The target was a flagellar biosynthesis/type III secretory pathway chaperone from Gammaproteobacteria, and the starting design was a 63-residue minibinder with three helices.

Target sequence: MNDNKVNALCSHLEQEINWVASLNALLAEEKGLLETRQFKQLEDCASRKQDLSSKLEESAKQRLELINKADQTVADSLKEFLKGCTETEASQINTLNSKLAEVLTLCRKLNTVNGQVIANNLYVRQEIVNTLSGNKASAASVYNSHGNLTSSNENRHHEKA

Starting binder: DEEETLLIYIAFRSLLKLFEQADPEERERIAEAAREILSSSGDPRYGPHAKFFFFQARLRNLD

Backbone model:
Amino acid sequence: MNDNKVNALCSHLEQEINWVASLNALLAEEKGLLETRQFKQLEDCASRKQDLSSKLEESAKQRLELINKADQTVADSLKEFLKGCTETEASQINTLNSKLAEVLTLCRKLNTVNGQVIANNLYVRQEIVNTLSGNKASAASVYNSHGNLTSSNENRHHEKA
Amino acid sequence: DEEETLLIYIAFRSLLKLFEQADPEERERIAEAAREILSSSGDPRYGPHAKFFFFQARLRNLD
Repeated sequence: MNDNKVNALCSHLEQEINWVASLNALLAEEKGLLETRQFKQLEDCASRKQDLSSKLEESAKQRLELINKADQTVADSLKEFLKGCTETEASQINTLNSKLAEVLTLCRKLNTVNGQVIANNLYVRQEIVNTLSGNKASAASVYNSHGNLTSSNENRHHEKA
Repeated sequence: DEEETLLIYIAFRSLLKLFEQADPEERERIAEAAREILSSSGDPRYGPHAKFFFFQARLRNLD
């Protein structure tokens, strides 16, 4: 029944809002670890970020399955689903969807800030990247072999003798 | 250990920075590179960083 689908959809949206809020708190914790150079604890943060990201991905898949539109974008499927909802149900869903978008926008901003924090230590990171290039520099090596690092002076590793 | 964790973190941060600056064709190549790094790695620490990279990359594509 559509009432069951509306309740399930709202439940997914509510838990996803909470999980993204937890992810945002975790990103703030990660920022502190980066600023104080507590790099060992980044593993725990990474595992916790993975758990939340996996839960979010699975919940988003389940939301799409509730709408039952296999060949449409999520936005198009949601629009079609809302046509079958009462005005109150549609308002509830739209409010939750807007809240989710807000916390995801914050998530992206917080993650960008953490990238800036580590980027501000360019010299130290250069030495670490050079060391990894001898062990597991797959990211830089793969990207160089695909030719998409043309705008980067990523490091001087391959020029050091 | 701690230095390897940081290097893995930086590697996926660098990929995300390039992804953010890239046009759609380059974004697809960067995402493919991230998948290849993950699939070729035997180190379990790569998984969490790669998963979060893909989560953030998806947010960028929805902009």

Let's begin with how it sat. On binder helix 1, T5, Y9 and R13 hydrogen-bonded to target E43, E30 and N111, respectively. Helix 3 laid F52, F55 and L59 against target leucines, while binder R45, K51 and D63 formed salt bridges with target E43, E57 and R108. All structures and outcomes here are a model's predictions, plausible but untested by experiment.

## Trial 1: D63Y

With D63Y, computed binding went up, and the mutation was kept. The binder's last residue traded its salt bridge to target R108 for packing against target A60, R63, L100 and L104, plus hydrogen bonds to E16 and the L56 backbone. The pose shifted, and a ring tipped with a hydroxyl probably suited this mixed surface.

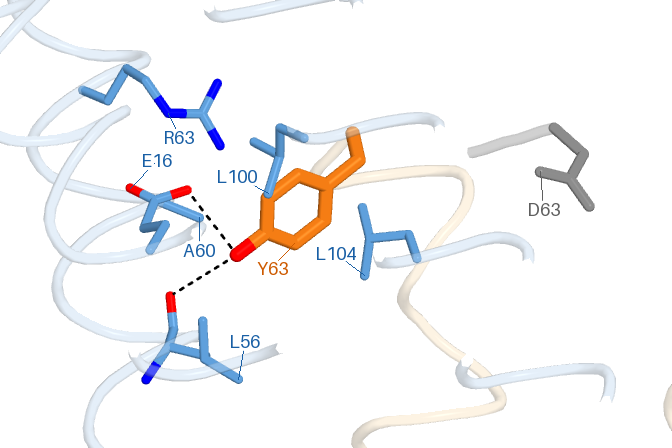
D63Y (old side chain gray, new orange) near target E16, L56, R63 and L104 (blue). Only one of the repeated predictions is pictured each time, with dashes for its possible hydrogen bonds; only those that persist from model to model count as bonds in the text.

## Trial 2: T5Y+P48H

T5Y+P48H sent computed binding far down. Binder T5 had hydrogen-bonded to target E43, and P48 had nestled against target A46, S47 and Q50. Larger rings may not have fitted, but the variant could not be placed reliably.

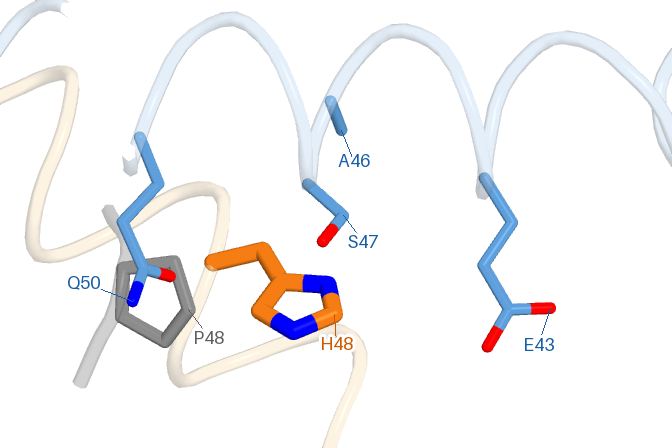
P48H beside target A46, S47 and Q50.

## Trial 3: R45Y+F55P

Next came R45Y+F55P, and computed binding dropped steeply, leaving no dependable pose. The pair removed the charge facing target E43 and the ring covering target L23 and L56. Proline may also have distorted helix 3.

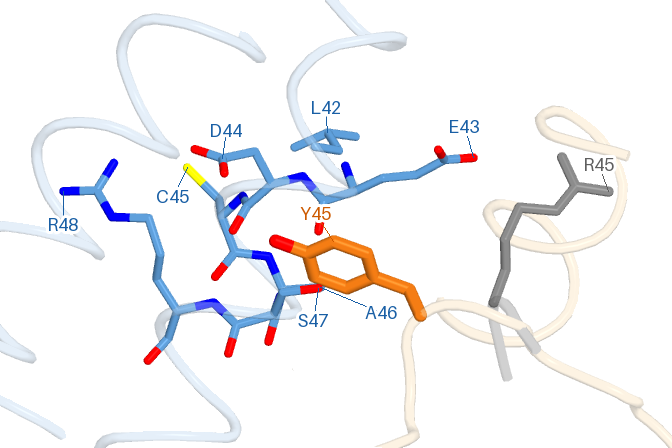
R45Y overlaid on the earlier pose, near target E43 and A46.

## Trial 4: H49F+F52L

For H49F+F52L, computed binding went down sharply. Binder position 49 still touched target A46, but L52 lay against target A46, K49 and Q50, missing L23 and N111, which phenylalanine had reached. Shorter reach is a plausible cause, though either mutation could have contributed.

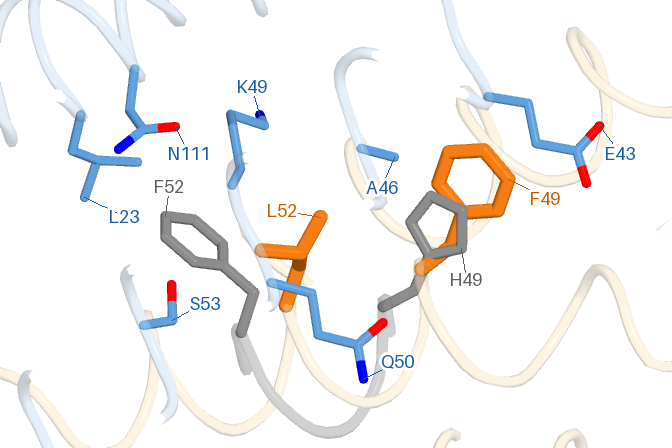
H49F+F52L with target L23, A46, K49 and N111.

## Trial 5: A33L

A33L left computed binding about level and was not kept. Neither side chain at this helix 2 position made lasting contact with the target, which fits that outcome.

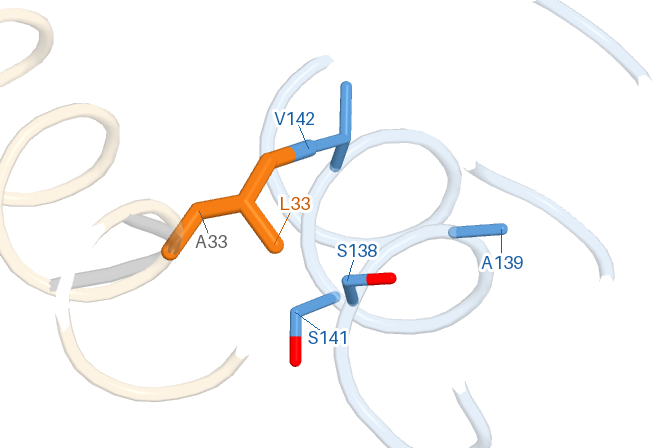
A33L near target S138 and V142.

## Trial 6: L62Q

L62Q alone took computed binding a long way down. Near the end of helix 3, leucine had rested on target E57 and A60, its backbone hydrogen-bonded to target R63. The new pose was uncertain, but the result suggests this position needed a nonpolar side chain.

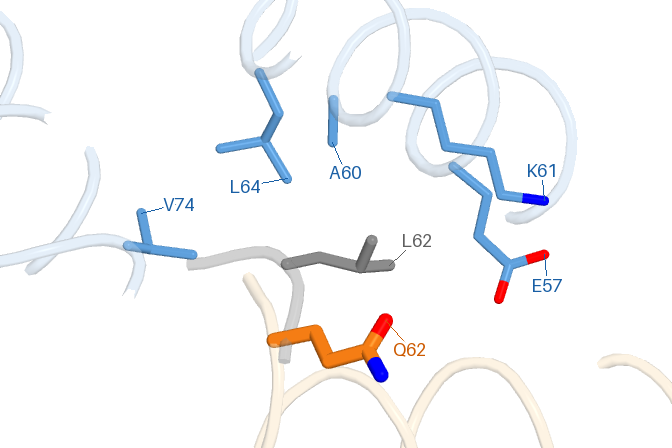
L62Q overlaid on the earlier pose, near target E57 and A60.

## Trial 7: T5K+K51I

After T5K+K51I, computed binding fell heavily, and no trustworthy pose emerged. The threonine bonded to target E43 was gone, as was the lysine paired with target E57. Either polar link might have mattered.

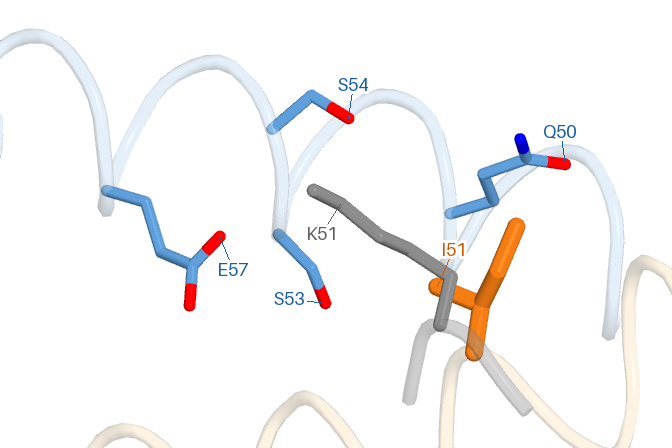
K51I overlaid on the earlier pose, near target Q50, S54 and E57.

## Trial 8: L62E+Y63D

L62E+Y63D brought computed binding down. The pose shifted and binder D63 regained its salt bridge to target R108, but the tyrosine's packing vanished and E62 found no stable partner. One ion pair apparently could not replace two packed side chains.

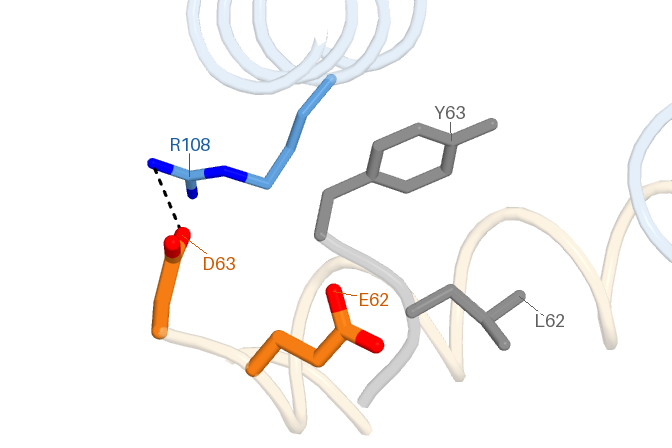
L62E+Y63D with target R108.

## Trial 9: G47E

With G47E, computed binding went down. Both residues only grazed target Q50 from helix 3, so the local contacts explain little. The cost may have been indirect, since binder K51 lost its hold on target S54 and E57.

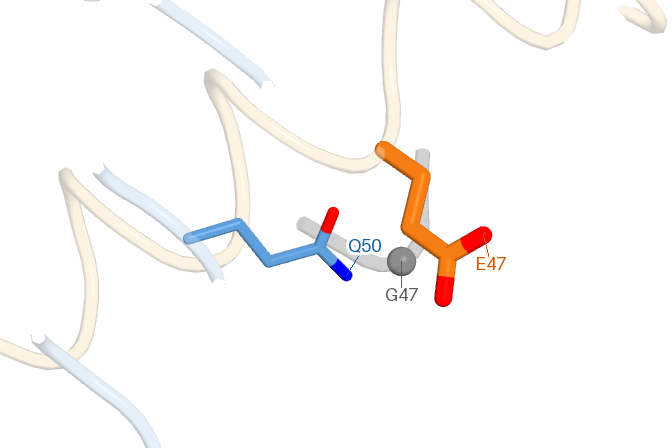
G47E beside target Q50.

## Trial 10: P48T+F54H

P48T+F54H lowered computed binding greatly, and the binder's placement became uncertain. Binder F54 had merely brushed target E57, whereas P48 had sat against target A46, S47 and Q50. That makes the proline's loss the likelier cause, although it was never tested alone.

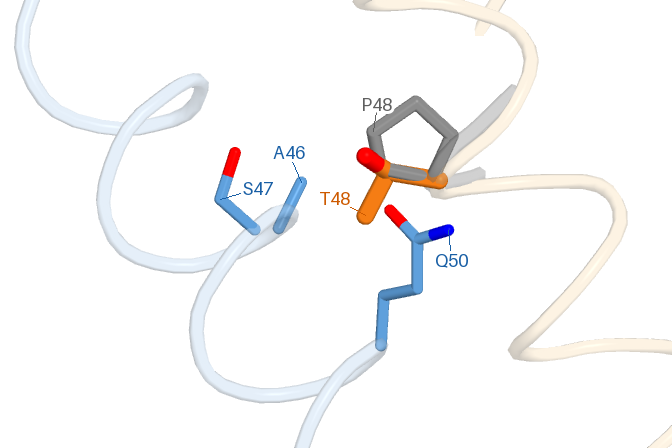
P48T overlaid on the earlier pose, near target A46, S47 and Q50.

## Trial 11: E2G+R60S

E2G+R60S drove computed binding far up, and both joined D63Y in the best design so far. Binder E2 had leaned on target F39, which glycine only skimmed. R60 had lacked a stable contact, and serine lightly touched target R108. Elsewhere, binder T5, F52 and Q56 gained packing on target L42, L27 and N111, respectively. Smaller side chains, or less positive charge near target R108, may have let the helices settle, but neither mutation can take sole credit.

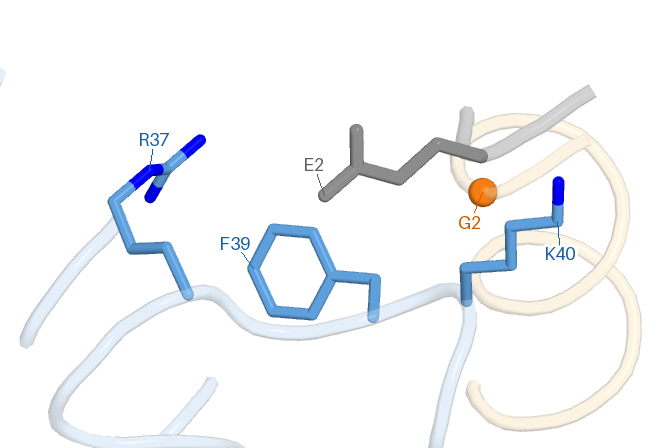
E2G near target F39 and K40.

## Trial 12: A33L

On this new background, A33L pushed computed binding far down. Leucine now reached target V142, where alanine had held nothing, and the pose shifted. Binder L62 left target L104 and Y63 left target A101, so the added contact may have unseated the binder's tail.

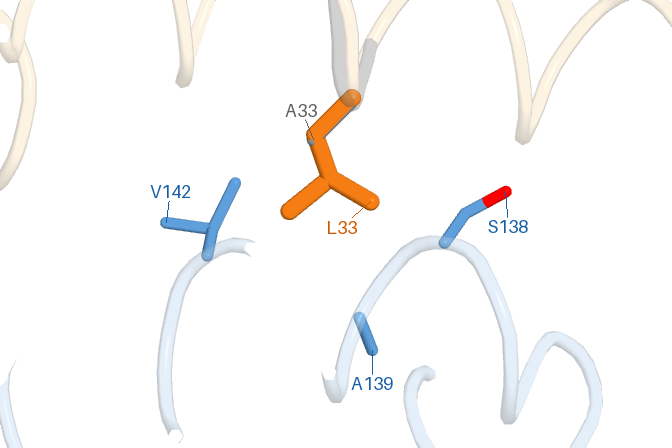
A33L with target S138, A139 and V142.

## Trial 13: G2E+S40K

G2E+S40K produced a large drop in computed binding. The restored glutamate lay against target F39 and K40, while binder position 40 stayed off the interface. The pose moved, undoing the packing gained in trial 11. This hints that glycine mattered, though S40K clouds the comparison.

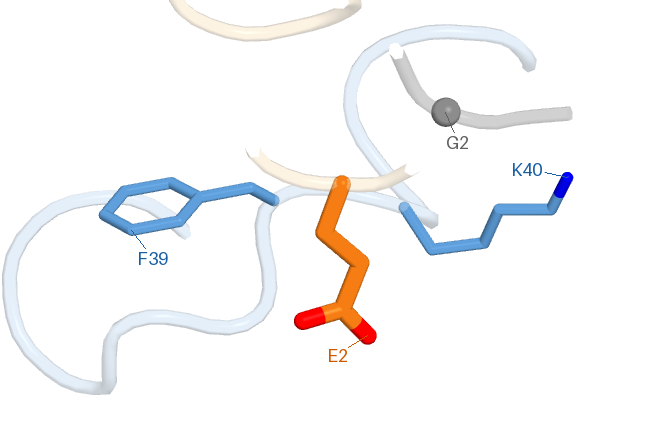
G2E beside target F39 and K40.

## Trial 14: R13Q+A33L

With R13Q+A33L, computed binding went up, and both were carried forward. Like arginine, binder Q13 hydrogen-bonded to the backbone of target N111, and it also bonded to that residue's side chain. Binder L33 settled on target S138. Because A33L alone had fared badly on the same background, glutamine made the difference in its presence, perhaps through pairing of the two amides.

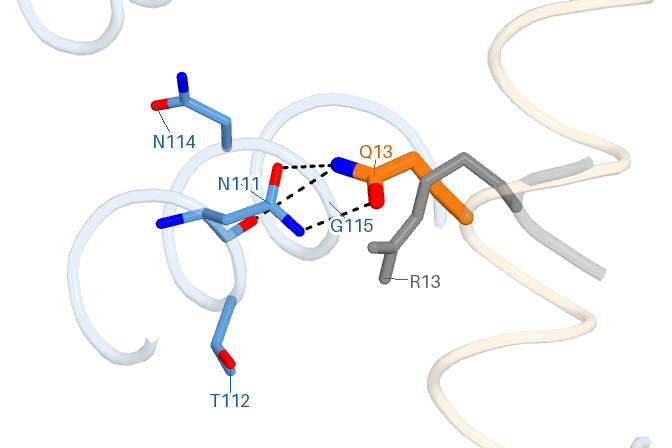
R13Q near target N111, N114 and G115.

## Trial 15: Y9H+F52Y

Y9H+F52Y pulled computed binding down steeply. Binder H9 preserved the hydrogen bond to target E30 but lost target L34 and I118. Binder Y52 gained a hydrogen bond to target N111 but lost target L27. The polar contacts seemingly could not make up for the missing nonpolar packing.

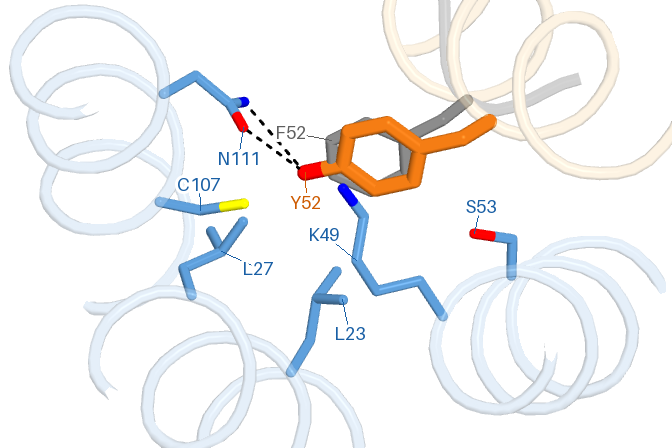
F52Y among target L23, L27, K49 and N111.

## Trial 16: Y46R+F52M

Under Y46R+F52M, computed binding hardly moved, and neither was kept. Of the ring's partners, binder M52 retained only target K49. Position 46 went from grazing target K136 to resting on target L132 and hydrogen-bonding to its backbone. A gain may have offset a loss.

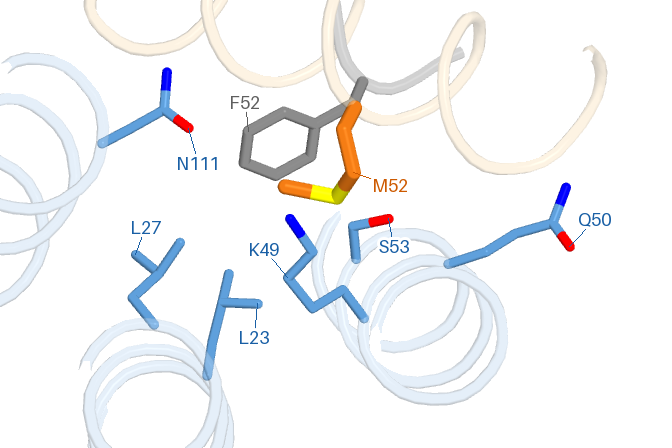
F52M with target L23, L27, K49 and N111.

## Trial 17: L7M

L7M made little difference to computed binding, so leucine stayed. This helix 1 position exchanged target E127 for neighboring I128, apparently an even trade between similar nonpolar side chains.

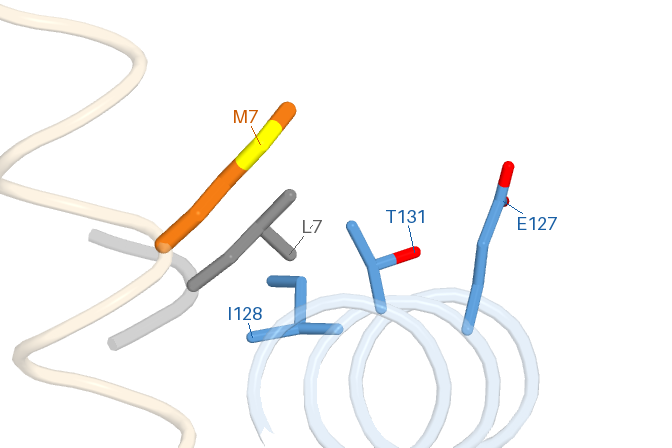
L7M near target E127 and I128.

## Trial 18: Q13I+I37W

Q13I+I37W moved computed binding down. Binder I13 lay against target G115 and I118 but could not reproduce glutamine's hydrogen bonds to target N111. That loss is a likely cause, although W37, with no lasting target contact, could have disturbed the binder itself.

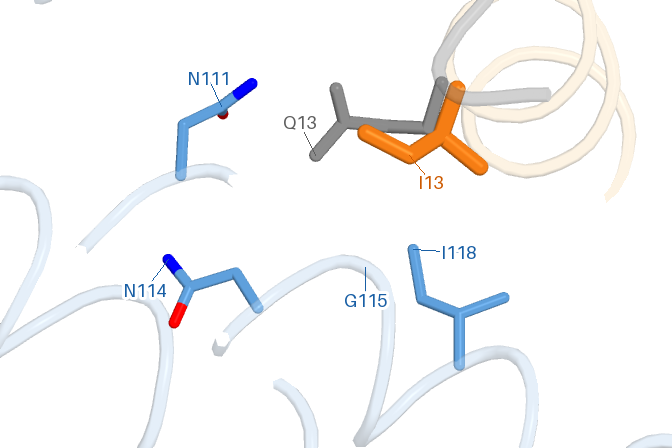
Q13I with target N111, G115 and I118.

## Trial 19: F52L+F55A

With F52L+F55A, computed binding went far down. Binder L52 again missed target L23 and N111, while A55 gave up target L23, L56 and E57 and scarcely reached S53. The pose shifted, probably because helix 3 had lost both aromatic anchors.

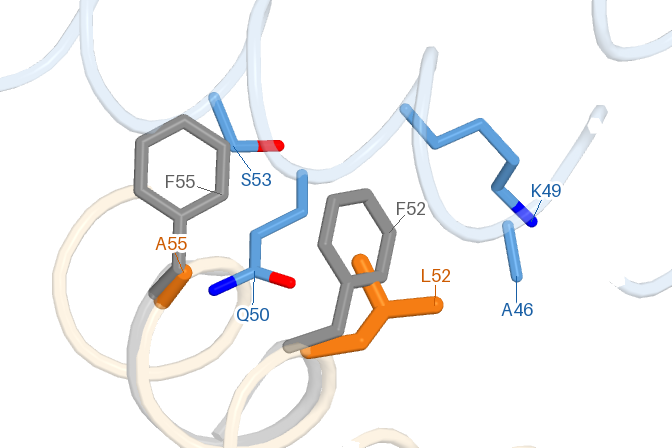
F52L+F55A near target A46, K49, Q50 and S53.

## What the predictions favored

The best design overall came from trial 14 and carried E2G+R13Q+A33L+R60S+D63Y. Its computed binding was far above the start, with a confidently predicted interface.

Final binder: DGEETLLIYIAFQSLLKLFEQADPEERERIAELAREILSSSGDPRYGPHAKFFFFQARLSNLY

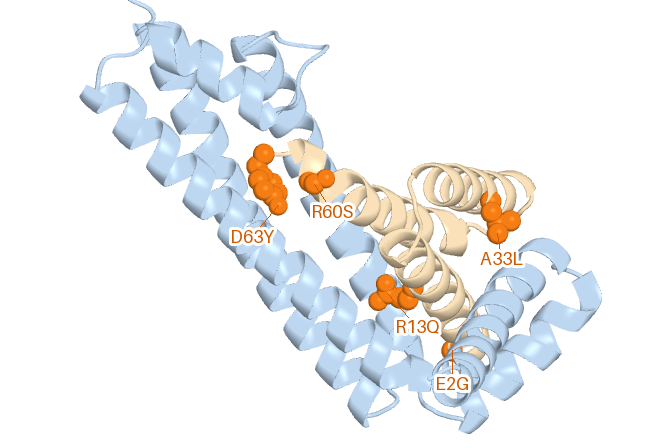
The final complex, with the target pale blue, the binder pale orange and mutated side chains as orange spheres.

So what did this target want? On binder helix 3, the predictions favored phenylalanines at 52 and 55 over target L23, L27 and L56, followed by leucine at 62 and tyrosine at 63, both ending up against target L104. Compact P48 and positive R45 and K51, facing target E43 and E57, also stayed, though they were only tested in paired mutations.

On helix 1, they favored T5 hydrogen-bonding to target E43, Y9 combining packing with a bond to target E30, and Q13 pairing with target N111. Small residues at binder 2 and 60 helped as a pair, and L33 featured in a gain only alongside Q13.

The predictions argued against shrinking the aromatic anchors, making binder position 62 polar or placing glutamate at 47. They also gave no reward for a new contact that came at the expense of the packing already holding the helices in place.